Side-chain replacements in a helical minibinder against an archaeal archease

The target is archease from Candidatus Helarchaeota archaeon, or possibly one domain of that protein. Its sequence is: MAGFRFLEHTSDVYIEARGNSLEEAFVQASYALFETMTDLKSIEPKEKRQIKLEAEDLNSLLFEWINEFLYFFDTKLLIFSKFEIQIERRDDKYIIIGKCWGEEYNPEKHPPRTEIKAPTYSLMEIIQEPSEVILRFVVDI

The binding site on the target includes a helical stretch bearing F63, E64, Y71, F73, D74, T75 and K76, the strand residues E104, K117 and A118, and loop residues such as L77, Y105, P107, E115 and I116. It thus mixes acidic groups with aromatic and aliphatic surfaces. Every structure and outcome described here comes from computational prediction and has not been measured.

The starting binder has 76 residues: NLRSMRERARFLRYAEEAYELEKAVREELFRVRRELAAAGGNDPRLKAEIEELKALESVLRDLRREFRRQAMAAAQ

Computed backbone of the complex, before any changes:
């Protein structure tokens, strides 16, 4: 039930992530991102970082969440393989707090696959059903 | 060695500066998009400004990524 897969796209990477909660679906989206960039299983969960973000809607929250990982990669050379995520709604905003574990990127250990330029709002869907949450989004490469 | 460690740190700092500019551009895009909506969605000056800001955002993303690549190349 929980998991992710890559959907057909002509030029970019199209991710579908599923979970039994919004938080689990965001965890699966995070796994999918790092599986795109390298071999997820090669990433040891050594260093911890905490990420706190807020957004006015869930699409923006997903966008900013994915973008934060690209920030850590580009500015700290950090990649992640373990996630604990909480998402709260307060007033008219969503707040995400995540604990993330990973290590410094090393191309001799972490095989380079696809370099990701940015998340997009293209084809973005967030579907919340009683027993399942589905996220679909495209990242530019 | 200390020299390649300093060069790596410099490029990662440049990547962070580029990210901060990218973020500022994205905030400006948000404001201009709201202004366009308030003006009825058809103001050609606001539409042109949005396209210029999108292009600037893209350049800053490319620069952030290039600085990261240079930091990696500076290793050792």
């Amino acid at each position: 039930m929980a998991g992710f897969r890559f959907l057909e796209h002509t030029s970019d990477v199209y991710i579908e992530a599923r979970g039994n909660s919004l938080e689990e679906a965001f965890v699966q989206a995070s796994y999918a991102l790092f599986e795109t960039m390298t071999d997820l299983k090669s990433i040891e969960p050594k260093e911890k970082r905490q990420i706190k973000l807020e957004a006015e809607d869930l699409n923006s929250l997903l966008f900013e969440w994915i973008n934060e990982f690209l920030y850590f990669f580009d500015t700290k050379l950090l990649i992640f393989s373990k996630f604990e995520i909480q998402i709260e709604r307060r007033d008219d905003k969503y707040i995400i707090i995540g604990k993330c574990w990973g290590e410094e990127y090393n191309p001799e250990k972490h095989p380079p696959r696809t370099e990701i330029k940015a998340p997009t709002y293209s084809l973005m869907e967030i579907i919340q059903e009683p027993s399942e949450v589905i996220l679909r989004f495209v990242v530019d490469i | 060695n200390l020299r390649s460690m300093r060069e790596r740190a410099r490029f990662l700092r440049y990547a962070e500066e580029a990210y901060e500019l990218e973020k500022a551009v994205r905030e400006e895009l948000f404001r201009v998009r709201r202004e366009l909506a308030a003006a009825g969605g058809n103001d050609p000056r606001l539409k042109a400004e949005i396209e210029e800001l999108k292009a600037l955002e893209s350049v800053l993303r490319d620069l952030r990524r290039e600085f990261r690549r240079q930091a990696m190349a500076a290793a050792q």

Two binder helices face the site. The first runs from R8, near the target's E104, to R26, near the target's F63 and E64. The second presents R61, D62, R64, R65, R68, R69 and M72. Each candidate is made from, and compared with, the best design so far, called the reference. Position numbers in replacements always refer to the binder.

The first candidate replaces R with I at position 8 and R with N at position 68, and is predicted to be strongly deleterious. Binder R8 forms a salt bridge with the target's E104, whereas isoleucine finds no stable partner. Binder R68 packs against the target's F73, D74 and L77 and pairs with both D74 and E115. The shorter, neutral asparagine hydrogen-bonds to the backbone of F73 and D74 and still packs on D74, but cannot form salt bridges. Binder R65 picks up an ion pair with the target's D74, apparently without making up the loss.

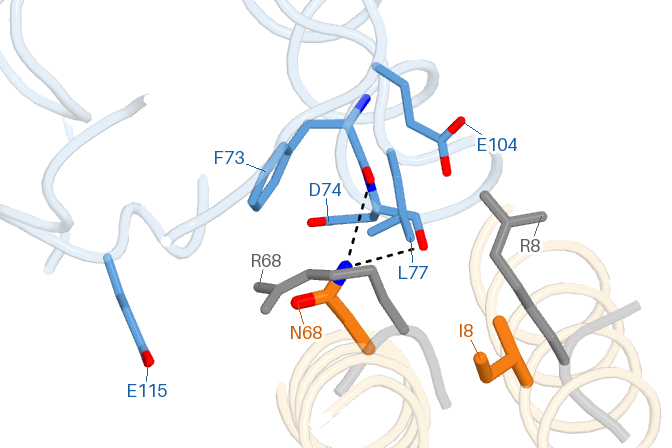
R to N at position 68 and R to I at position 8 near target F73, D74, L77, E104 and E115, with old side chains in gray, new ones in orange and target residues in blue. Here and below, any dashes link polar atoms that lie close in one sampled model; only those that persist from model to model count as bonds in the text.

Next come R to W at position 26 and R to H at position 64, which together are expected to hurt greatly. The original arginines anchor different helices to the target's acids, R26 to E64 and R64 to D74. In the candidate the binder adopts another pose, in which the tryptophan only grazes the target's R113 and the histidine has no lasting contact. Losing an ion pair on each helix plausibly allows this shift.

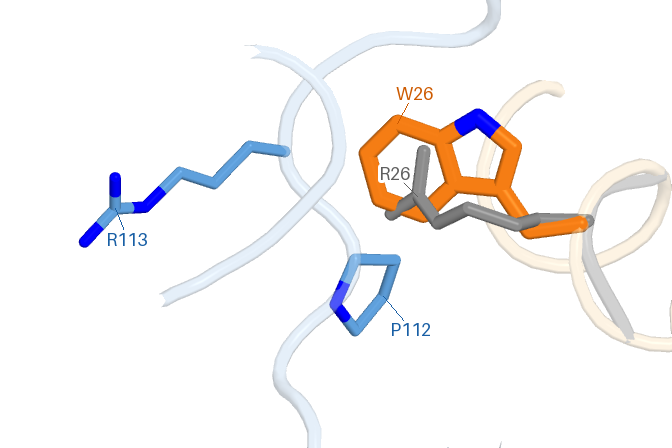
R to W at position 26 near target P112 and R113, with the old binder superposed on the new pose.

A candidate combining L to I at position 12, E to Q at position 16, R to E at position 61 and R to M at position 68 is predicted to destabilize the complex severely. No reliable pose emerges, so only the old contacts can be interpreted. Binder L12 rests on the target's T75 and L77, E16 pairs with the target's K76, and R61 lies against the target's A118. Methionine at position 68 keeps a long side chain but lacks the charge that suits the target's D74 and E115.

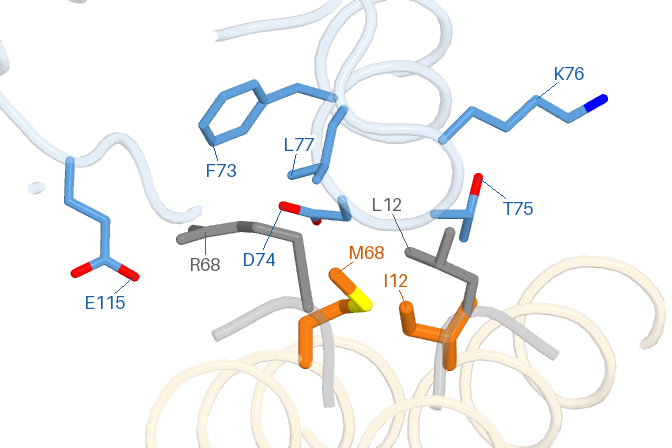
R to M at position 68 and L to I at position 12 beside target F73, D74, T75, K76, L77 and E115.

Y to H at position 19, with A to L at position 75, is predicted to be beneficial. Histidine packs on the target's Y71 as the tyrosine does, and leucine lightly brushes the target's E104 where alanine has no steady contact. Binder R64 gains packing on the target's Y71, while binder E16 loses its hold on that residue and R26 leaves the target's F63. These mixed changes do not clearly explain the gain. This candidate becomes the reference.

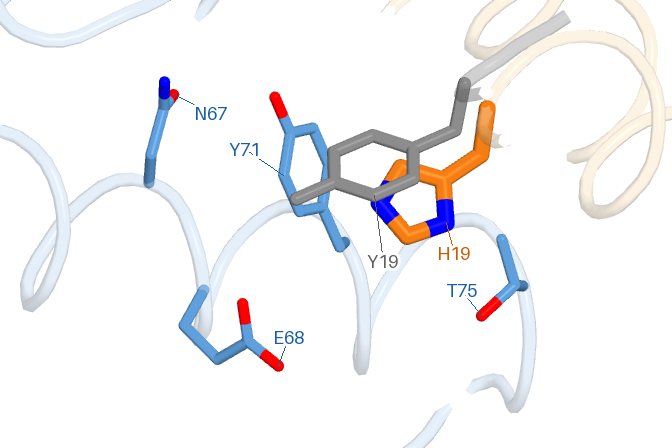
Y to H at position 19 among target N67, E68, Y71 and T75.

The following candidate carries E to K at position 16, E to L at position 22, F to L at position 30 and R to E at position 68. It is expected to hurt badly, and cannot be placed on the target with confidence. The charge reversals are the likeliest causes, since they would put lysine beside the target's K76 and glutamate beside the target's D74 and E115. Binder E22 only skims the target's Y71 and F30 packs on the target's E56, but their roles cannot be separated out.

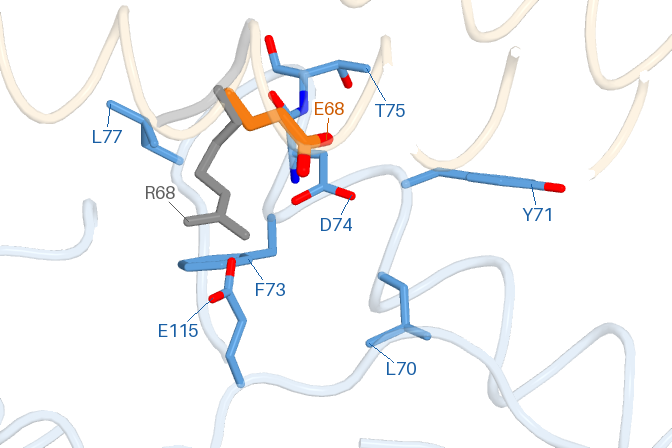
R to E at position 68 near target Y71, F73, D74 and E115, with the candidate superposed on the reference pose.

With L to N at position 12 and R to I at position 68, the prediction is strongly deleterious. The model settles on no dependable arrangement. Asparagine would put a polar amide where leucine covers the target's T75 and L77, and the branched, uncharged isoleucine cannot reproduce arginine's ion pairs.

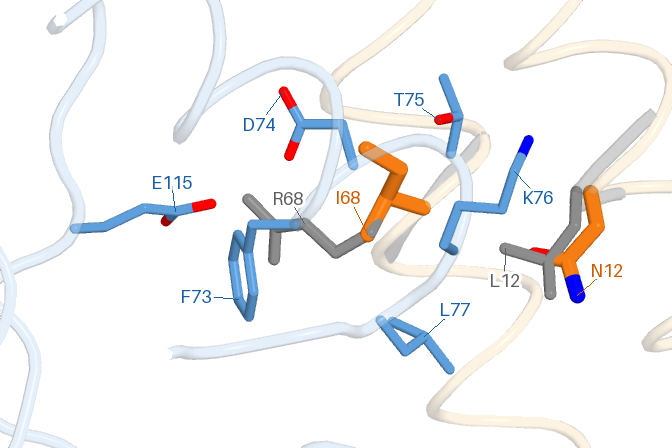
R to I at position 68 and L to N at position 12 near target D74, T75, L77 and E115, with the candidate superposed on the reference pose.

Replacing L with I at position 12 and E with T at position 16 is predicted to destabilize the complex greatly. The binding mode becomes uncertain. Both original residues lie against the target's T75, and the glutamate also hydrogen-bonds to it and pairs with the target's K76. Threonine is shorter and neutral, and isoleucine branches closer to the backbone than leucine, so together they may fit this patch poorly.

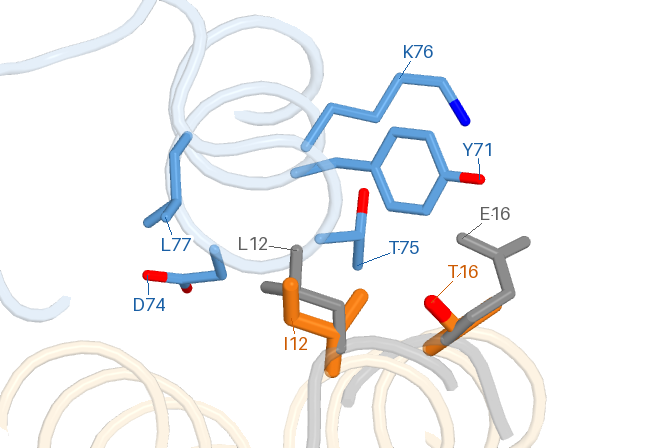
L to I at position 12 and E to T at position 16 facing target Y71, D74, T75, K76 and L77.

R to F at position 8 and R to A at position 69 are together expected to hurt substantially. No trustworthy complex is obtained. In the reference these arginines form salt bridges with the target's E104 and E115, respectively, and neither a phenyl ring nor a methyl group can complement a carboxylate.

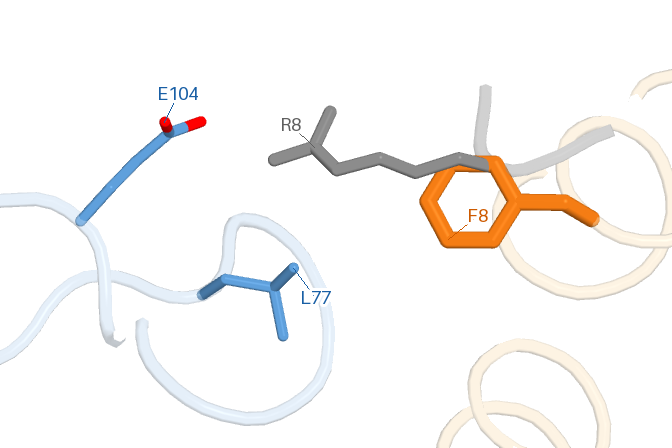
R to F at position 8 near target L77 and E104.

E to F at position 22, paired with R to E at position 65, is predicted to be deleterious. The binder takes a different pose, in which phenylalanine packs on the target's E64 in place of glutamate's faint contact with the target's Y71. Binder R65 pairs with the target's E115 and packs on K117, whereas its replacement has no steady contact. Repulsion from E115 is a reasonable explanation.

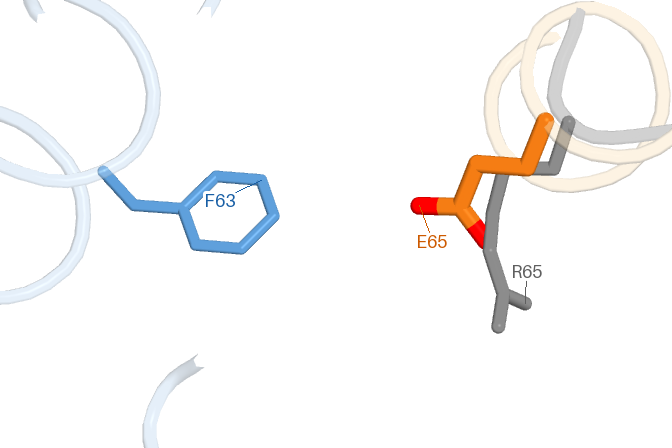
R to E at position 65 with target F63, showing the old binder superposed on the new pose.

The candidate with R to Q at position 61 and R to H at position 69 is expected to help. Glutamine preserves the packing on the target's K117 and A118 while removing a positive charge beside that lysine, which may be favorable. Histidine exchanges a salt bridge with the target's E115 for a hydrogen bond. Binder E16 regains its contacts with the target's Y71, A15 shifts from the target's T75 to D74, and R64 loses packing on both Y71 and D74. Both replacements pass into the new reference.

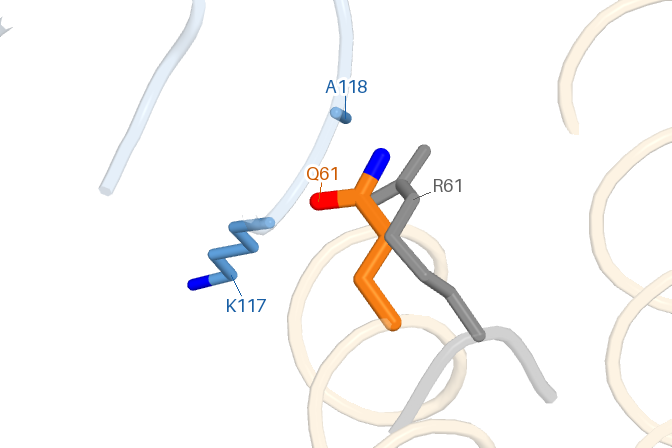
R to Q at position 61 against target K117 and A118.

R to L at position 8 with R to G at position 68 is predicted to be highly deleterious. The binder's location is left unresolved. Leucine cannot pair with the target's E104, and glycine removes the whole side chain that spans the target's F73, D74, L77 and E115. Glycine may also weaken the second helix.

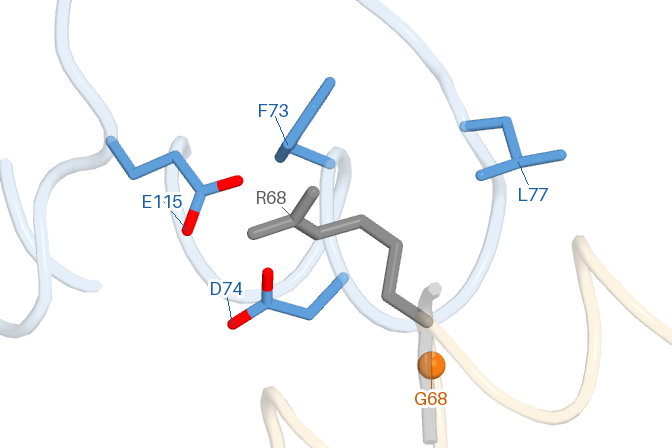
R to G at position 68 opposite target F73, D74, L77 and E115.

Changing F to V at position 30 and R to L at position 68 is predicted to destabilize the complex markedly. The binder moves to another pose, where leucine packs only on the target's T75. Valine makes glancing contact with the target's E56, D57 and S60, while the phenylalanine has no steady partner in the current reference. This suggests that the lost arginine is the greater cost.

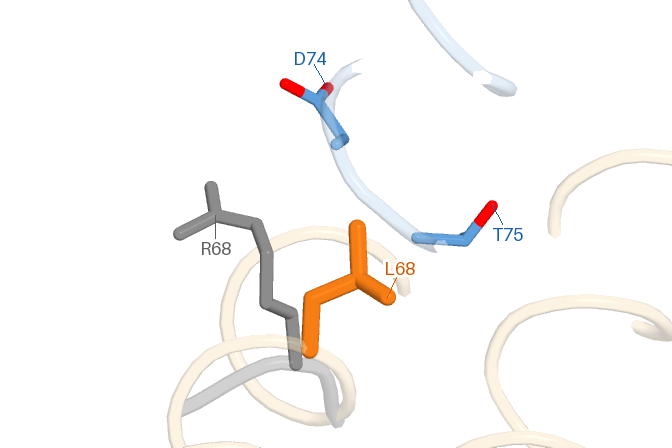
R to L at position 68 near target D74 and T75, with the old binder superposed on the new pose.

Another candidate takes R to I at position 26 and R to K at position 68, and is expected to hurt severely. Its pose cannot be assigned reliably. Lysine retains the charge but lacks the broad guanidinium group, which may be needed to engage the target's D74 and E115 together. Binder R26 packs on the target's F63, however, so its loss could also be responsible.

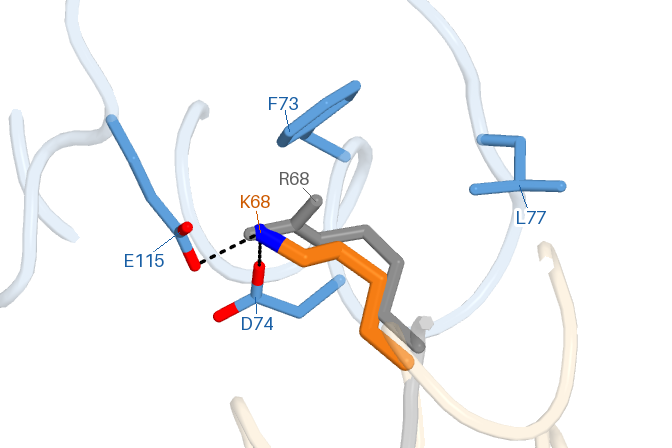
R to K at position 68 near target F73, D74, L77 and E115.

The combination of L to H at position 12, D to E at position 62, R to F at position 68 and M to E at position 72 is predicted to be strongly deleterious. The pose changes, and none of the new side chains holds a contact. Besides the interactions of binder L12 and R68, the candidate loses the salt bridge from D62 to the target's K117 and the packing of M72 on the target's L77, Y105 and P107, a largely nonpolar patch that probably suits glutamate poorly.

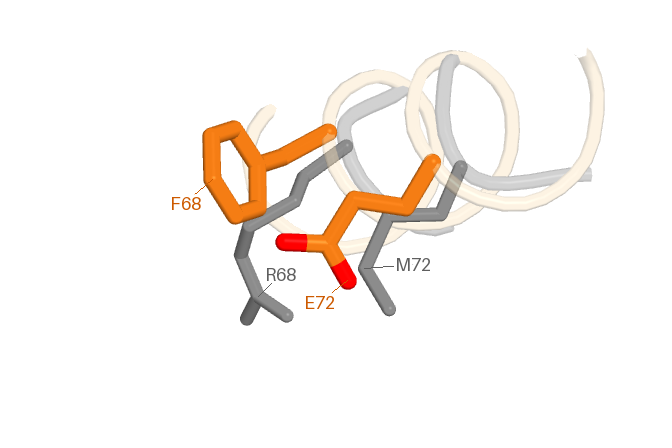
R to F at position 68 and M to E at position 72, with the old binder superposed on the new pose and no target residue close enough to draw.

L to T at position 12, K to R at position 23, R to L at position 65 and H to R at position 69 are jointly predicted to stabilize the complex. Threonine keeps the packing on the target's T75 but gives up L77, which binder R8 now covers. Arginine at position 23 forms a salt bridge with the target's E64, where lysine has no steady contact. Leucine at position 65 drops the ion pair with the target's E115 and packs on E115 and K117, while the restored R69 takes over the pairing.

Elsewhere, binder R68 leaves the target's L77 and gains a hydrogen bond to the backbone of I116, and R64 packs on the target's D74 again. Binder S58 loses a hydrogen bond to the target's K117, and Q61 no longer packs on the target's A118. No single replacement can be credited, and all are carried into the reference.

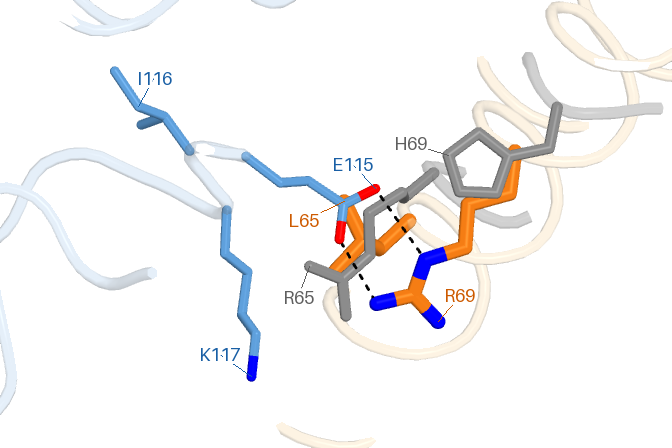
R to L at position 65 and H to R at position 69 beside target E115, I116 and K117.

A candidate with T to M at position 12, A to E at position 15, R to W at position 26 and R to F at position 69 is expected to hurt greatly. It yields no convincing pose. Binder A15 sits against the target's D74, where glutamate would add bulk and like charge, and methionine would enlarge the side chain on the target's T75. The aromatic replacements remove salt bridges to the target's E64 and E115.

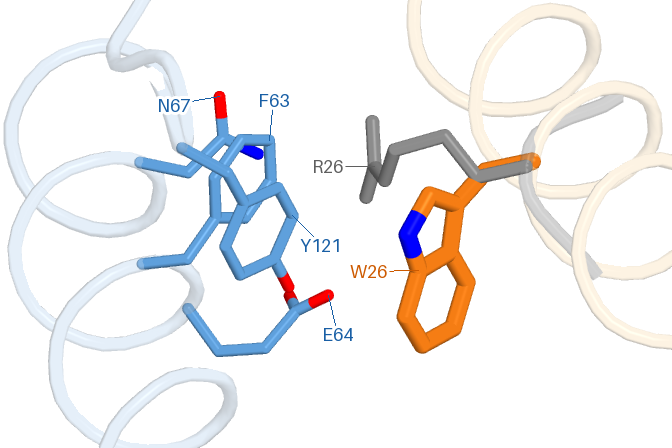
R to W at position 26 near target F63, E64, N67 and Y121, with the candidate superposed on the reference pose.

T to S at position 12, E to Q at position 16, R to Y at position 26 and R to P at position 64 are predicted to be severely deleterious together. The placement is again indeterminate. Proline is likely to distort the second helix, and it eliminates an arginine that pairs with the target's D74 and hydrogen-bonds to the backbone of K117. Tyrosine cannot form a salt bridge with the target's E64, and the milder replacements alter residues resting on the target's T75 and Y71.

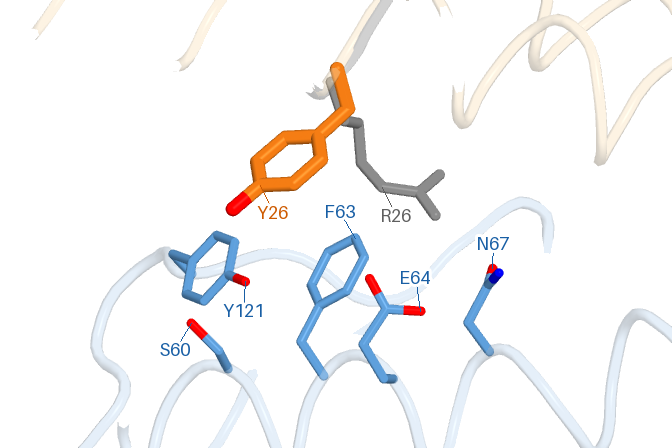
R to Y at position 26 near target S60, F63, E64, N67 and Y121, with the candidate superposed on the reference pose.

L to F at position 65 with M to R at position 72 is predicted to destabilize the complex strongly. Phenylalanine packs on the target's E115 and K117 as leucine does. Arginine keeps methionine's contact with the target's F73 and pairs with E115, but abandons Y105. Binder A15 and Q61 lose their packing on the target's D74 and K117, and R23 switches from the target's E64 to E68. The larger side chains may disturb the fit, although the contacts only partly explain so large an effect.

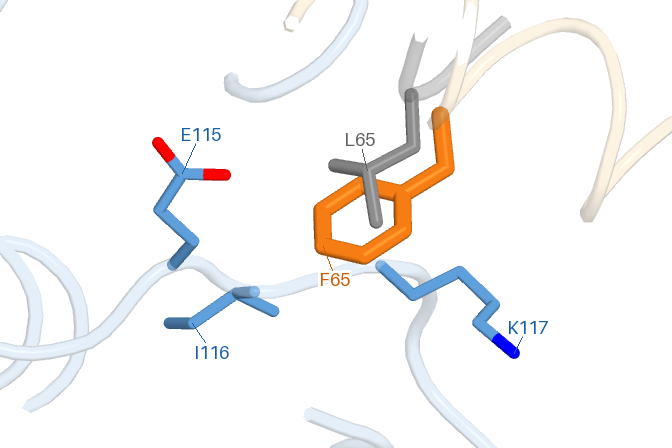
L to F at position 65 against target E115, I116 and K117.

The best design is therefore the reference that carries T12, H19, R23, Q61, L65 and L75 in place of the starting residues. It is predicted to be far better than the starting binder, and its interface is modelled with confidence. Its sequence is: NLRSMRERARFTRYAEEAHELERAVREELFRVRRELAAAGGNDPRLKAEIEELKALESVLQDLRLEFRRQAMAALQ

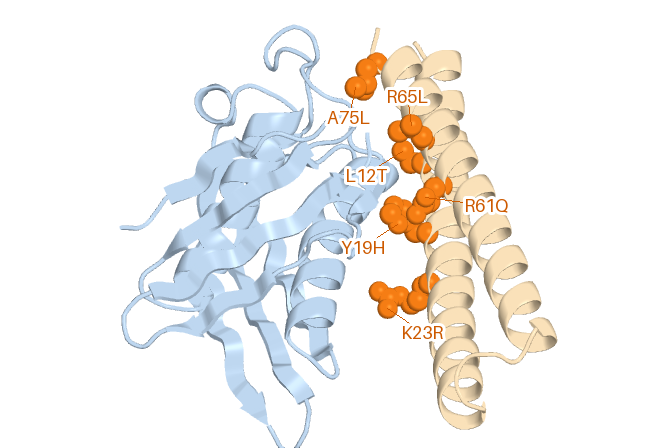
The final complex, with the target in pale blue, the binder in pale orange and side chains that differ from the start as orange spheres.

Overall, the predictions favor a binder that meets this target's acidic groups with arginines: position 8 for E104, positions 23 and 26 for E64, positions 64 and 68 for D74, and position 69 for E115, where histidine is also accommodated. Every candidate that replaces binder R68, even with lysine, is predicted to be much worse, and the same holds for R8, R26 and R64, although none is ever replaced alone.

Around these charges, the favored design places threonine or leucine at position 12 on the target's T75, a small residue at position 15 against the target's D74, and glutamate at position 16 and histidine at position 19 on the target's Y71. The target's K117 is met by neutral glutamine at position 61, aspartate at position 62 and leucine at position 65. Methionine at position 72 and leucine at position 75 cover the patch formed by the target's F73, L77, Y105 and P107. The predictions argue against acidic residues facing the target's D74 or E115, nonpolar or aromatic substitutes for the anchoring arginines, a charge at position 72, and proline or glycine in the contact face of the second helix.